Designing a minibinder against ribosomal protein uS8

The site on small ribosomal subunit protein uS8 poses a problem of mixed chemistry. Aromatic and aliphatic side chains lie among charged ones, spread over strands and loops. A binder must cover the greasy parts without stripping water from polar groups it cannot partner.

The target sequence is: MVLTAGSVSSPKSHGKRFGELLWEPQRERLKVTHMTMTDPIADMLSRVRNASNAHHDVVSMPTSKLKANIAEILKQEGYIADYSVEGHELSLELKYNNRERSLSGLRRVSKPGLRVYAKSTELPQVLGGLGVAIISTSQGLLTDRQAQEKGVGGEVLAYVW

The starting binder, 85 residues long, is: GEGGDEPVSEEFKKIAREILNEMLEYEGGKPDFRALERILSKMKNKKLLAVAAEALRERIARERNPEDKRRLEELLRRVEEKLRQ

Every structure and binding verdict here is computed, with verdicts drawn from how well the modelled interfaces score, and nothing is measured.

At the start, the binder's first helix lies across the target's Arg107, Tyr159 and Trp161. Its opening loop meets the target's Gln125, and its second helix reaches Glu100 and Leu130. Each round makes one or more swaps in the best design so far, called the template.

Round 1 puts aspartate in place of Gly3, and the variant is predicted to bind about the same. Neither residue, in the binder's opening loop, holds a steady contact with the target, so the new charge has little to act on. The template stays.

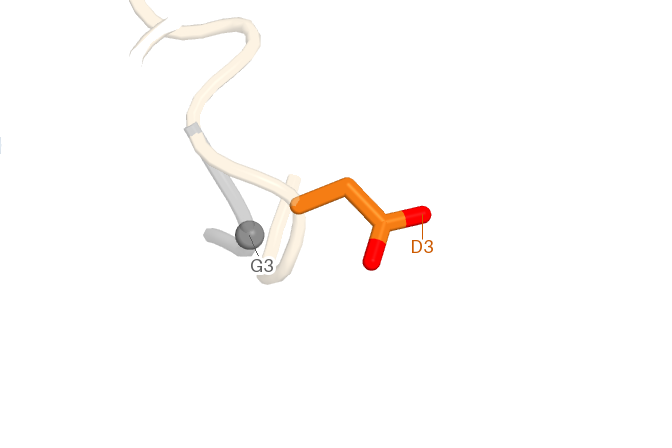
Aspartate in place of Gly3, with the old binder laid onto the new pose, the old residue gray, the new one orange, and no target residue (blue in these close-ups) near enough to draw. Here and below, any dashes link polar atoms that lie close in one sampled model; the text counts only contacts that most of the models share.

Round 2 brings threonine in place of Glu6, valine in place of Ile19 and histidine in place of Met43, and predicted affinity is lower. Thr6 gives up a hydrogen bond to the target's Gln125. Val19, on the first helix, keeps the target's Tyr159 and Trp161 but loses Arg107. His43 only grazes the target loop where methionine rests on Gly128 and Leu130. Any of these losses could matter, and none of the swaps is kept.

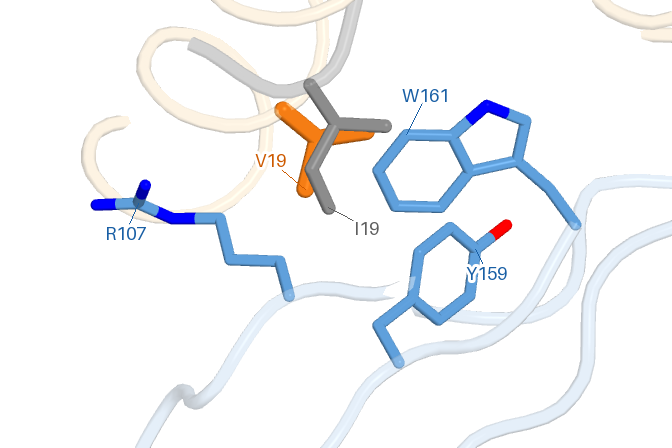
Valine in place of Ile19, with the target's Arg107, Tyr159 and Trp161.

Round 3 tries glutamate in place of Pro7, isoleucine in place of Glu22 and phenylalanine in place of Leu48, giving a modelled binder equivalent to the template. The pose shifts. Position 7 loses its backbone hydrogen bond to the target's Gln125, Ile22 trades a salt bridge with the target's Arg107 for packing, and Phe48 settles on the target's Leu127. Gains and losses may cancel. The template stays.

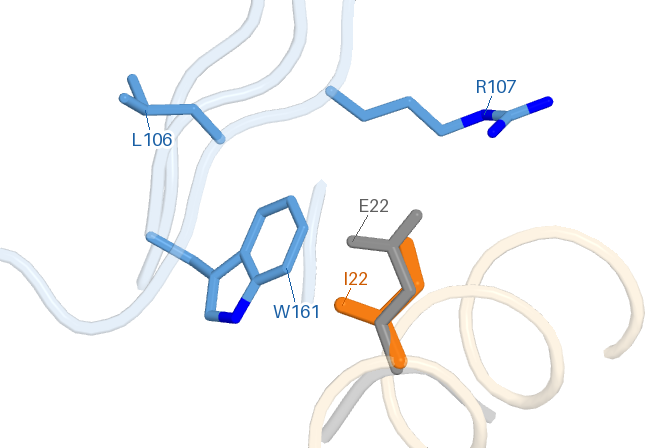
Isoleucine in place of Glu22, with the target's Leu106, Arg107 and Trp161.

Round 4 has leucine in place of Met23, lysine in place of Arg34 and serine in place of Ile39, and the variant is expected to bind worse. Leu23 leaves the target's Trp161, Lys34 fails to keep the salt bridge to its Glu100, and small, polar Ser39 scarcely reaches the Leu130 that isoleucine covers. The blame cannot be divided, and all are dropped.

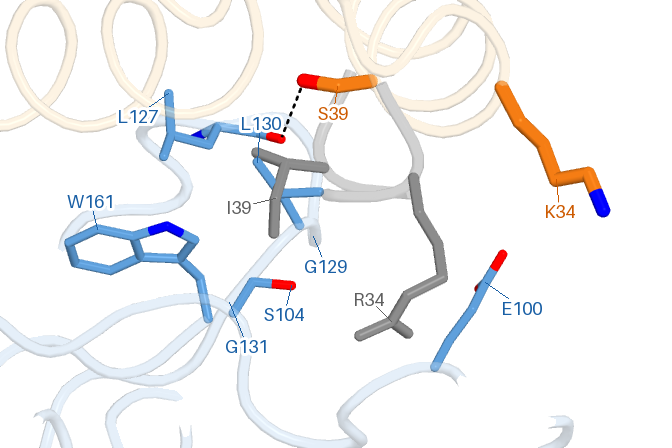
Serine in place of Ile39 and lysine in place of Arg34, with target residues including Glu100, Leu127, Leu130 and Trp161.

Round 5 puts phenylalanine in place of Leu48 alone, and predicted affinity is higher. Leucine, on the third helix, only brushes the target, whereas the larger ring lies against its Leu127 and Gly128. The pose shifts, bringing the binder's Ile19 onto Leu127 too, while its Glu6 lets go of Gln125. Better burial of that exposed target leucine is a likely reason. This becomes the template.

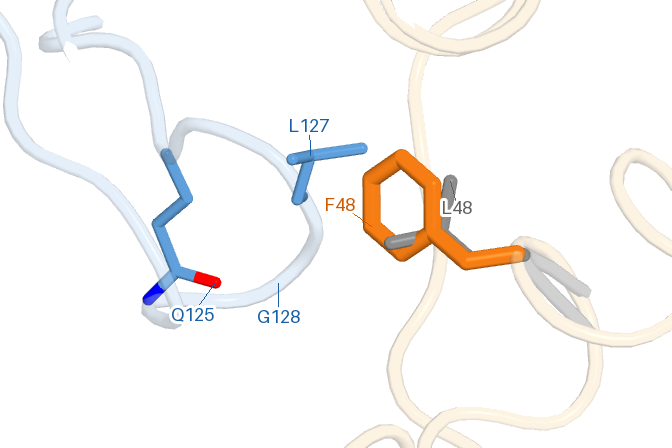
Phenylalanine in place of Leu48, with the old binder laid onto the new pose and the target's Gln125, Leu127 and Gly128.

Round 6 uses valine in place of Phe48, and against the template this is a far weaker binder in the prediction. Valine loses the target's Leu127 and Gly128 and merely skims Gln125. The pose moves again, and the binder's Ile15 leaves the target's Tyr159. Valine seems too short to bridge the gap, so Phe48 stays.

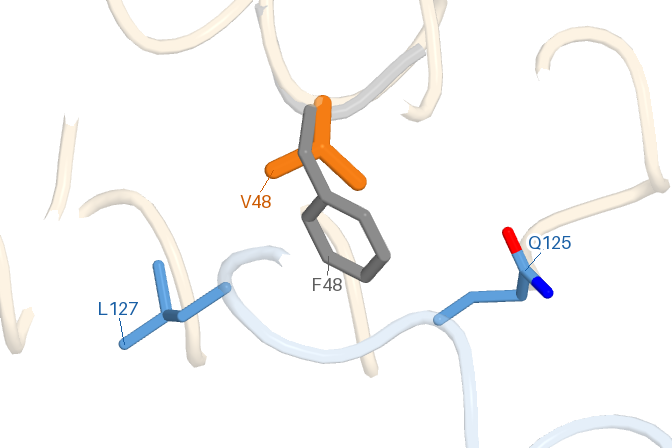
Valine in place of Phe48, with the old binder laid onto the new pose and the target's Gln125 and Leu127.

Round 7 puts asparagine in place of Phe12, and the variant is predicted to bind far better. Phenylalanine, on the first helix, leans on the target's Leu123 and Pro124. Asparagine instead lies against Gln125 and hydrogen bonds to its backbone. A small amide plausibly suits this exposed stretch of main chain better than a bulky ring does. Asn12 joins the template.

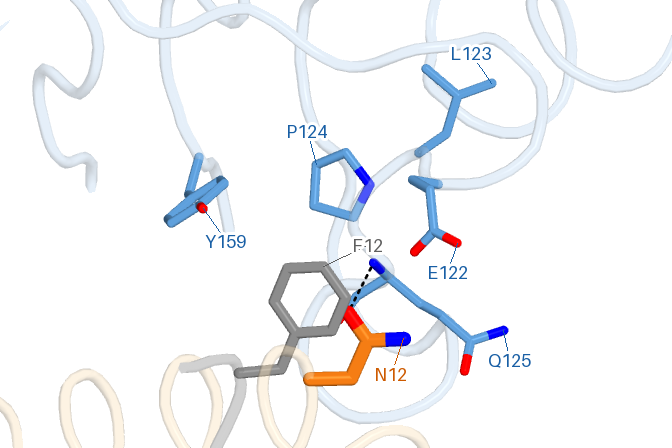
Asparagine in place of Phe12, with the target's Glu122, Leu123, Pro124, Gln125 and Tyr159.

Round 8 brings lysine in place of Glu22, histidine in place of Met23 and lysine in place of Arg38, and computed affinity is far lower. The binder adopts a different pose. Glu22's salt bridges to the target's Arg49 and Arg107 vanish, and Lys22 hydrogen bonds to its Arg101 backbone and Ser104. His23 has no stable partner, while Lys38 gives up Ser104 and lands near the target's like-charged Arg145. Reversing a charge beside arginines is a natural suspect, though it is not isolated. The template stays.

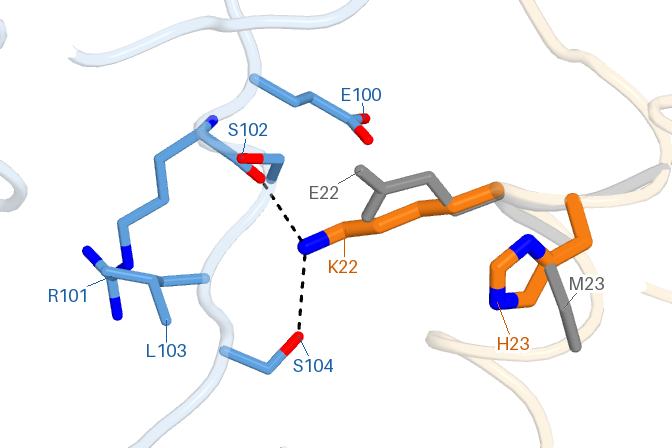
Lysine in place of Glu22 and histidine in place of Met23, with the old binder laid onto the new pose and the target's Glu100 through Ser104.

Round 9 tries glutamine in place of Met43, giving a weaker predicted binder than the template. Methionine, in the loop after the second helix, only lightly touches the target's Leu127 and Leu130. Glutamine hydrogen bonds to the Leu127 backbone and rests on Leu130, so the contacts do not explain the decline. Met43 stays.

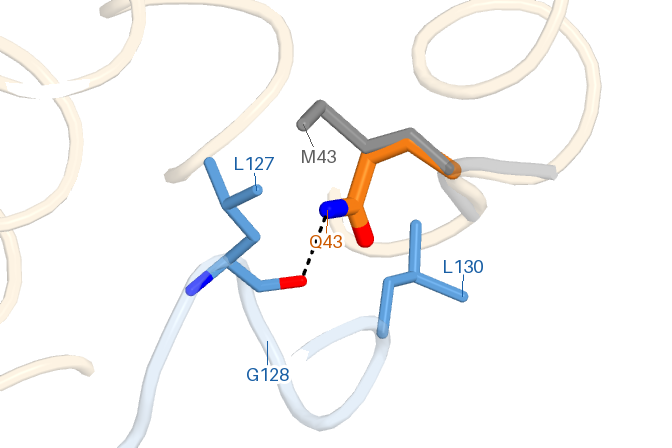
Glutamine in place of Met43, with the target's Leu127, Gly128 and Leu130.

Round 10 has aspartate in place of Glu22, aspartate in place of Glu27 and phenylalanine in place of Arg38, and the variant is modelled to bind about the same. Asp22 loses the target's Arg49 but keeps Arg107 and Trp161, so a shorter acid appears adequate. Asp27 remains peripheral, and Phe38 forfeits the hydrogen bond to the target's Ser104. Nothing is carried forward.

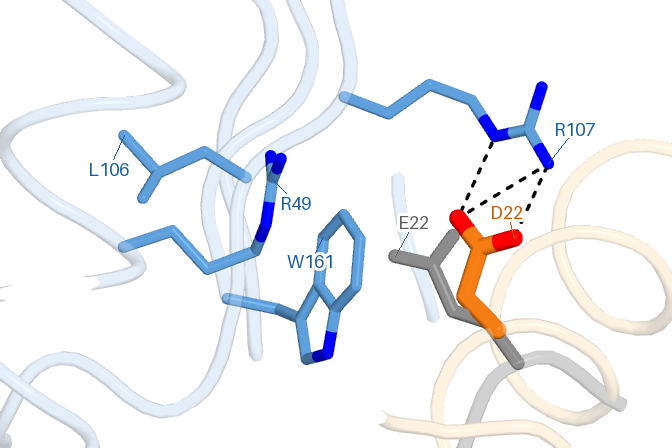
Aspartate in place of Glu22, with the target's Arg49, Leu106, Arg107 and Trp161.

Round 11 puts aspartate in place of Glu27 alone, and predicted affinity is essentially unchanged. This loop residue goes from brushing the target's Asn53 to having no steady contact, so little seems at stake. The template stays.

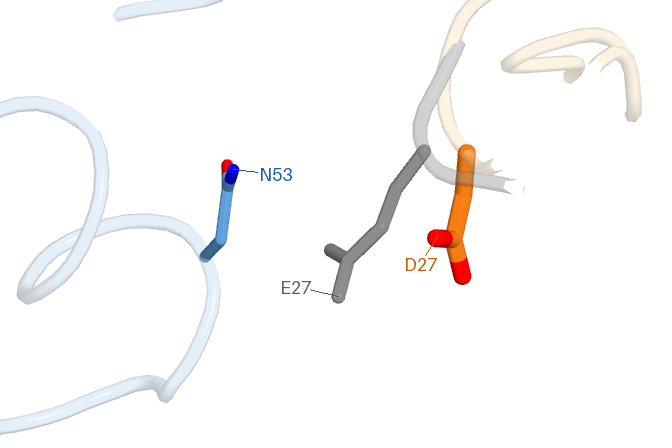
Aspartate in place of Glu27, with the target's Asn53.

Round 12 uses threonine in place of Ile19, which makes an equivalent binder by prediction. Threonine keeps the target's Leu127 and Trp161 but loses Tyr159. The binder's Phe48 slips off Leu127, while its Ala16 moves onto it and its Ile15 reaches the target's Val126. Neighbors may be compensating for the smaller side chain. Ile19 stays.

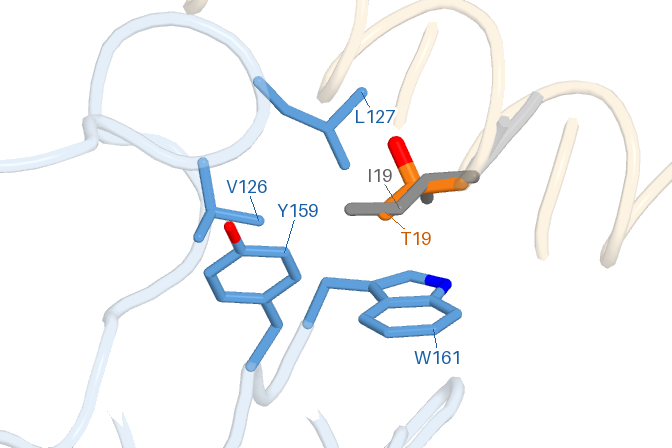
Threonine in place of Ile19, with the target's Val126, Leu127, Tyr159 and Trp161.

Round 13 brings glutamine in place of Asn12, glutamine in place of Arg34 and leucine in place of Phe48, and the variant is expected to bind about the same. Gln12 still lies on the target's Gln125 but lacks the backbone hydrogen bond, hinting that this bond is not the whole of round 7's gain. Gln34 exchanges its salt bridge to the target's Glu100 for packing. Leu48 reaches the target's Leu127 here, as it hardly does in the starting pose. The template stays.

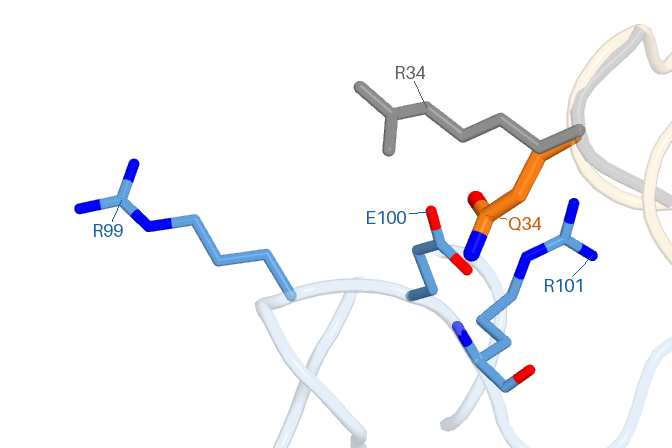
Glutamine in place of Arg34, with the target's Arg99, Glu100 and Arg101.

Round 14 puts glutamine in place of Ile15, and computed affinity is lower. Isoleucine, on the first helix, sits against the target's Pro124 and Tyr159. Glutamine keeps Tyr159 and trades Pro124 for Val126, but finds no hydrogen bond. An unpartnered amide on this greasy patch probably pays for the water it sheds. Ile15 stays.

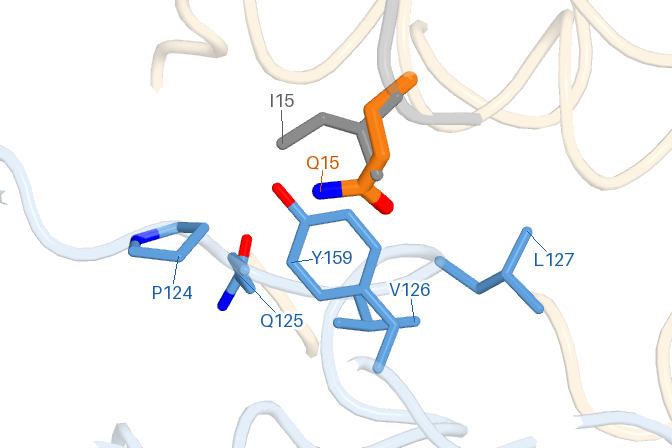
Glutamine in place of Ile15, with the target's Pro124 through Leu127 and Tyr159.

Round 15 tries leucine in place of Glu2, glutamine in place of Arg34 and leucine in place of Phe48, giving a stronger predicted binder than the template. Glu2 has no steady contact, but Leu2 lies on the target's Gln125 and Gly128, and its backbone hydrogen bonds to that of Gly128. Gln34 packs against the target's Glu100 and bonds to the Arg101 backbone, while Leu48 keeps Leu127. The latter two swaps also appear in round 13, which points toward Leu2 without isolating it. All three enter the template.

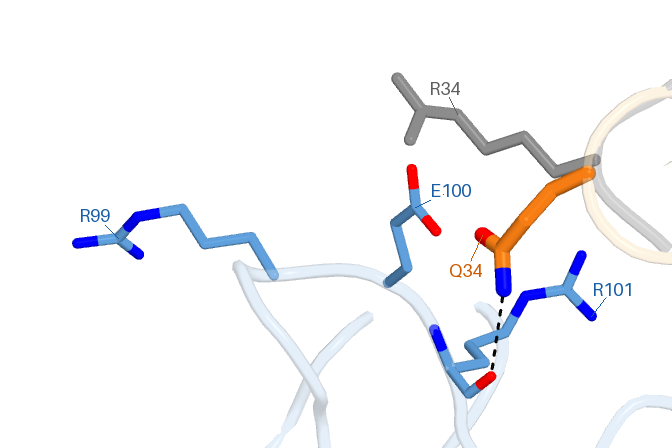
Glutamine in place of Arg34, beside the target's Arg99, Glu100 and Arg101.

Round 16 has valine in place of Ile19, and the variant is predicted to bind about the same. Like threonine, valine holds the target's Leu127 and Trp161 and releases Tyr159, while the binder's Ile15 picks up Val126. The tyrosine contact from position 19 seems dispensable. The template stays.

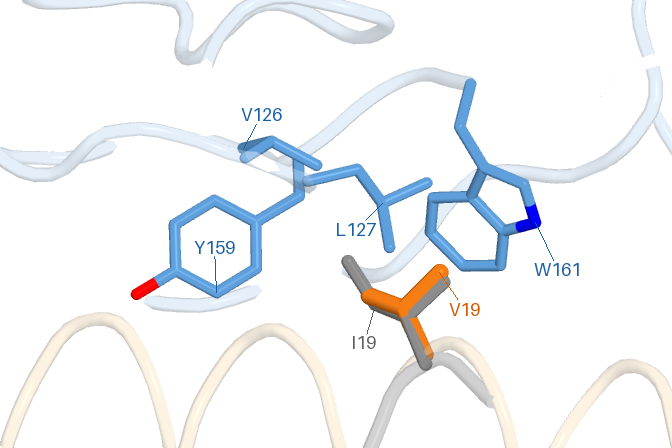
Valine in place of Ile19, with the target's Val126, Leu127, Tyr159 and Trp161.

Round 17 brings aspartate in place of Ala16, aspartate in place of Glu18 and valine in place of Ile39, and modelled affinity is lower. Asp16 hydrogen bonds to the backbone of the target's Leu127 but sets a charge against that nonpolar residue. Asp18 keeps its backbone hydrogen bond to the target's Arg107 and loses the salt bridge. Val39 still touches Leu127, and the binder's Leu2 comes away from the target's Gly128. No one swap can be blamed, and none is kept.

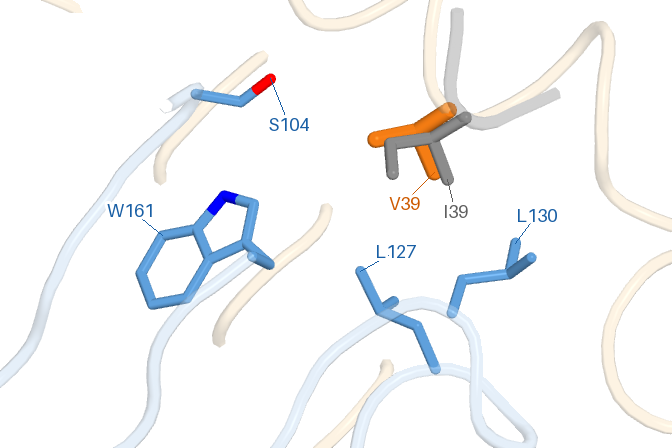
Valine in place of Ile39, with the target's Ser104, Leu127, Leu130 and Trp161.

Round 18 puts arginine in place of Gln34, and the result is predicted to be equivalent to the template. Arginine abandons the target's Glu100 and Arg101 and just grazes Tyr96. Those contacts of the second helix therefore seem to add little, which further suggests Leu2 matters in round 15. Gln34 stays.

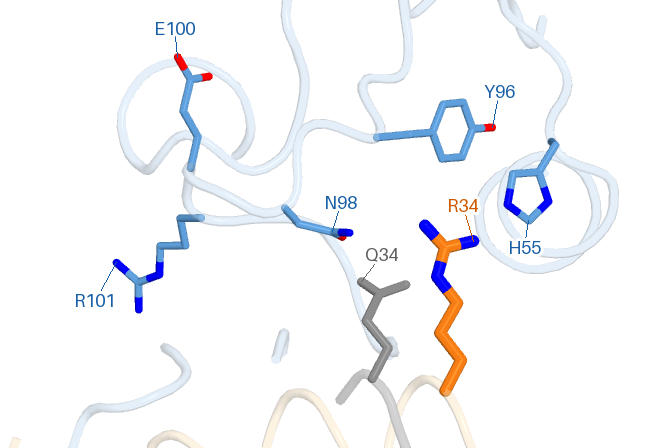
Arginine in place of Gln34, with the target's His55, Tyr96, Asn98, Glu100 and Arg101.

The best design overall is that of round 15, with a confidently modelled interface and predicted binding far better than the start. It carries Leu2, Asn12 and Gln34, with position 48 back at leucine.

Its sequence is: GLGGDEPVSEENKKIAREILNEMLEYEGGKPDFQALERILSKMKNKKLLAVAAEALRERIARERNPEDKRRLEELLRRVEEKLRQ

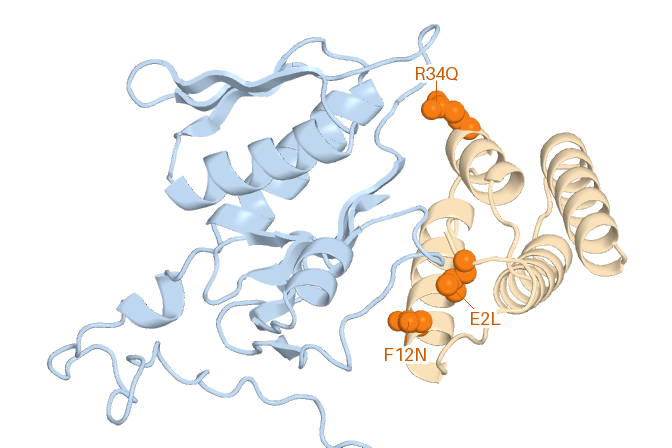
The final complex, with the target pale blue, the binder pale orange and side chains that differ from the start as orange spheres.

The predictions favor a binder that encloses the target's loop from Pro124 to Leu130. Binder positions 19, 39 and 48 gather around the target's Leu127. Position 48 wants the reach of phenylalanine or, in the later designs, leucine, while 19 accepts isoleucine, valine or threonine. Position 15 prefers a nonpolar side chain against the target's Pro124 and Tyr159. A small amide at 12 suits the target's Gln125, and leucine at 2 probably helps secure Gly128. Along the strand, the favored designs offer the target's Arg107 glutamates at 18 and 22, with aspartate tolerated at 22. Positions 3, 27 and 34 appear forgiving.

The predictions disfavor phenylalanine at 12, valine at 48 and glutamine at 15 or 43. Lysine at 22, aspartate at 16 or 18 and smaller residues at 39 also deserve caution, although each is seen only alongside other swaps.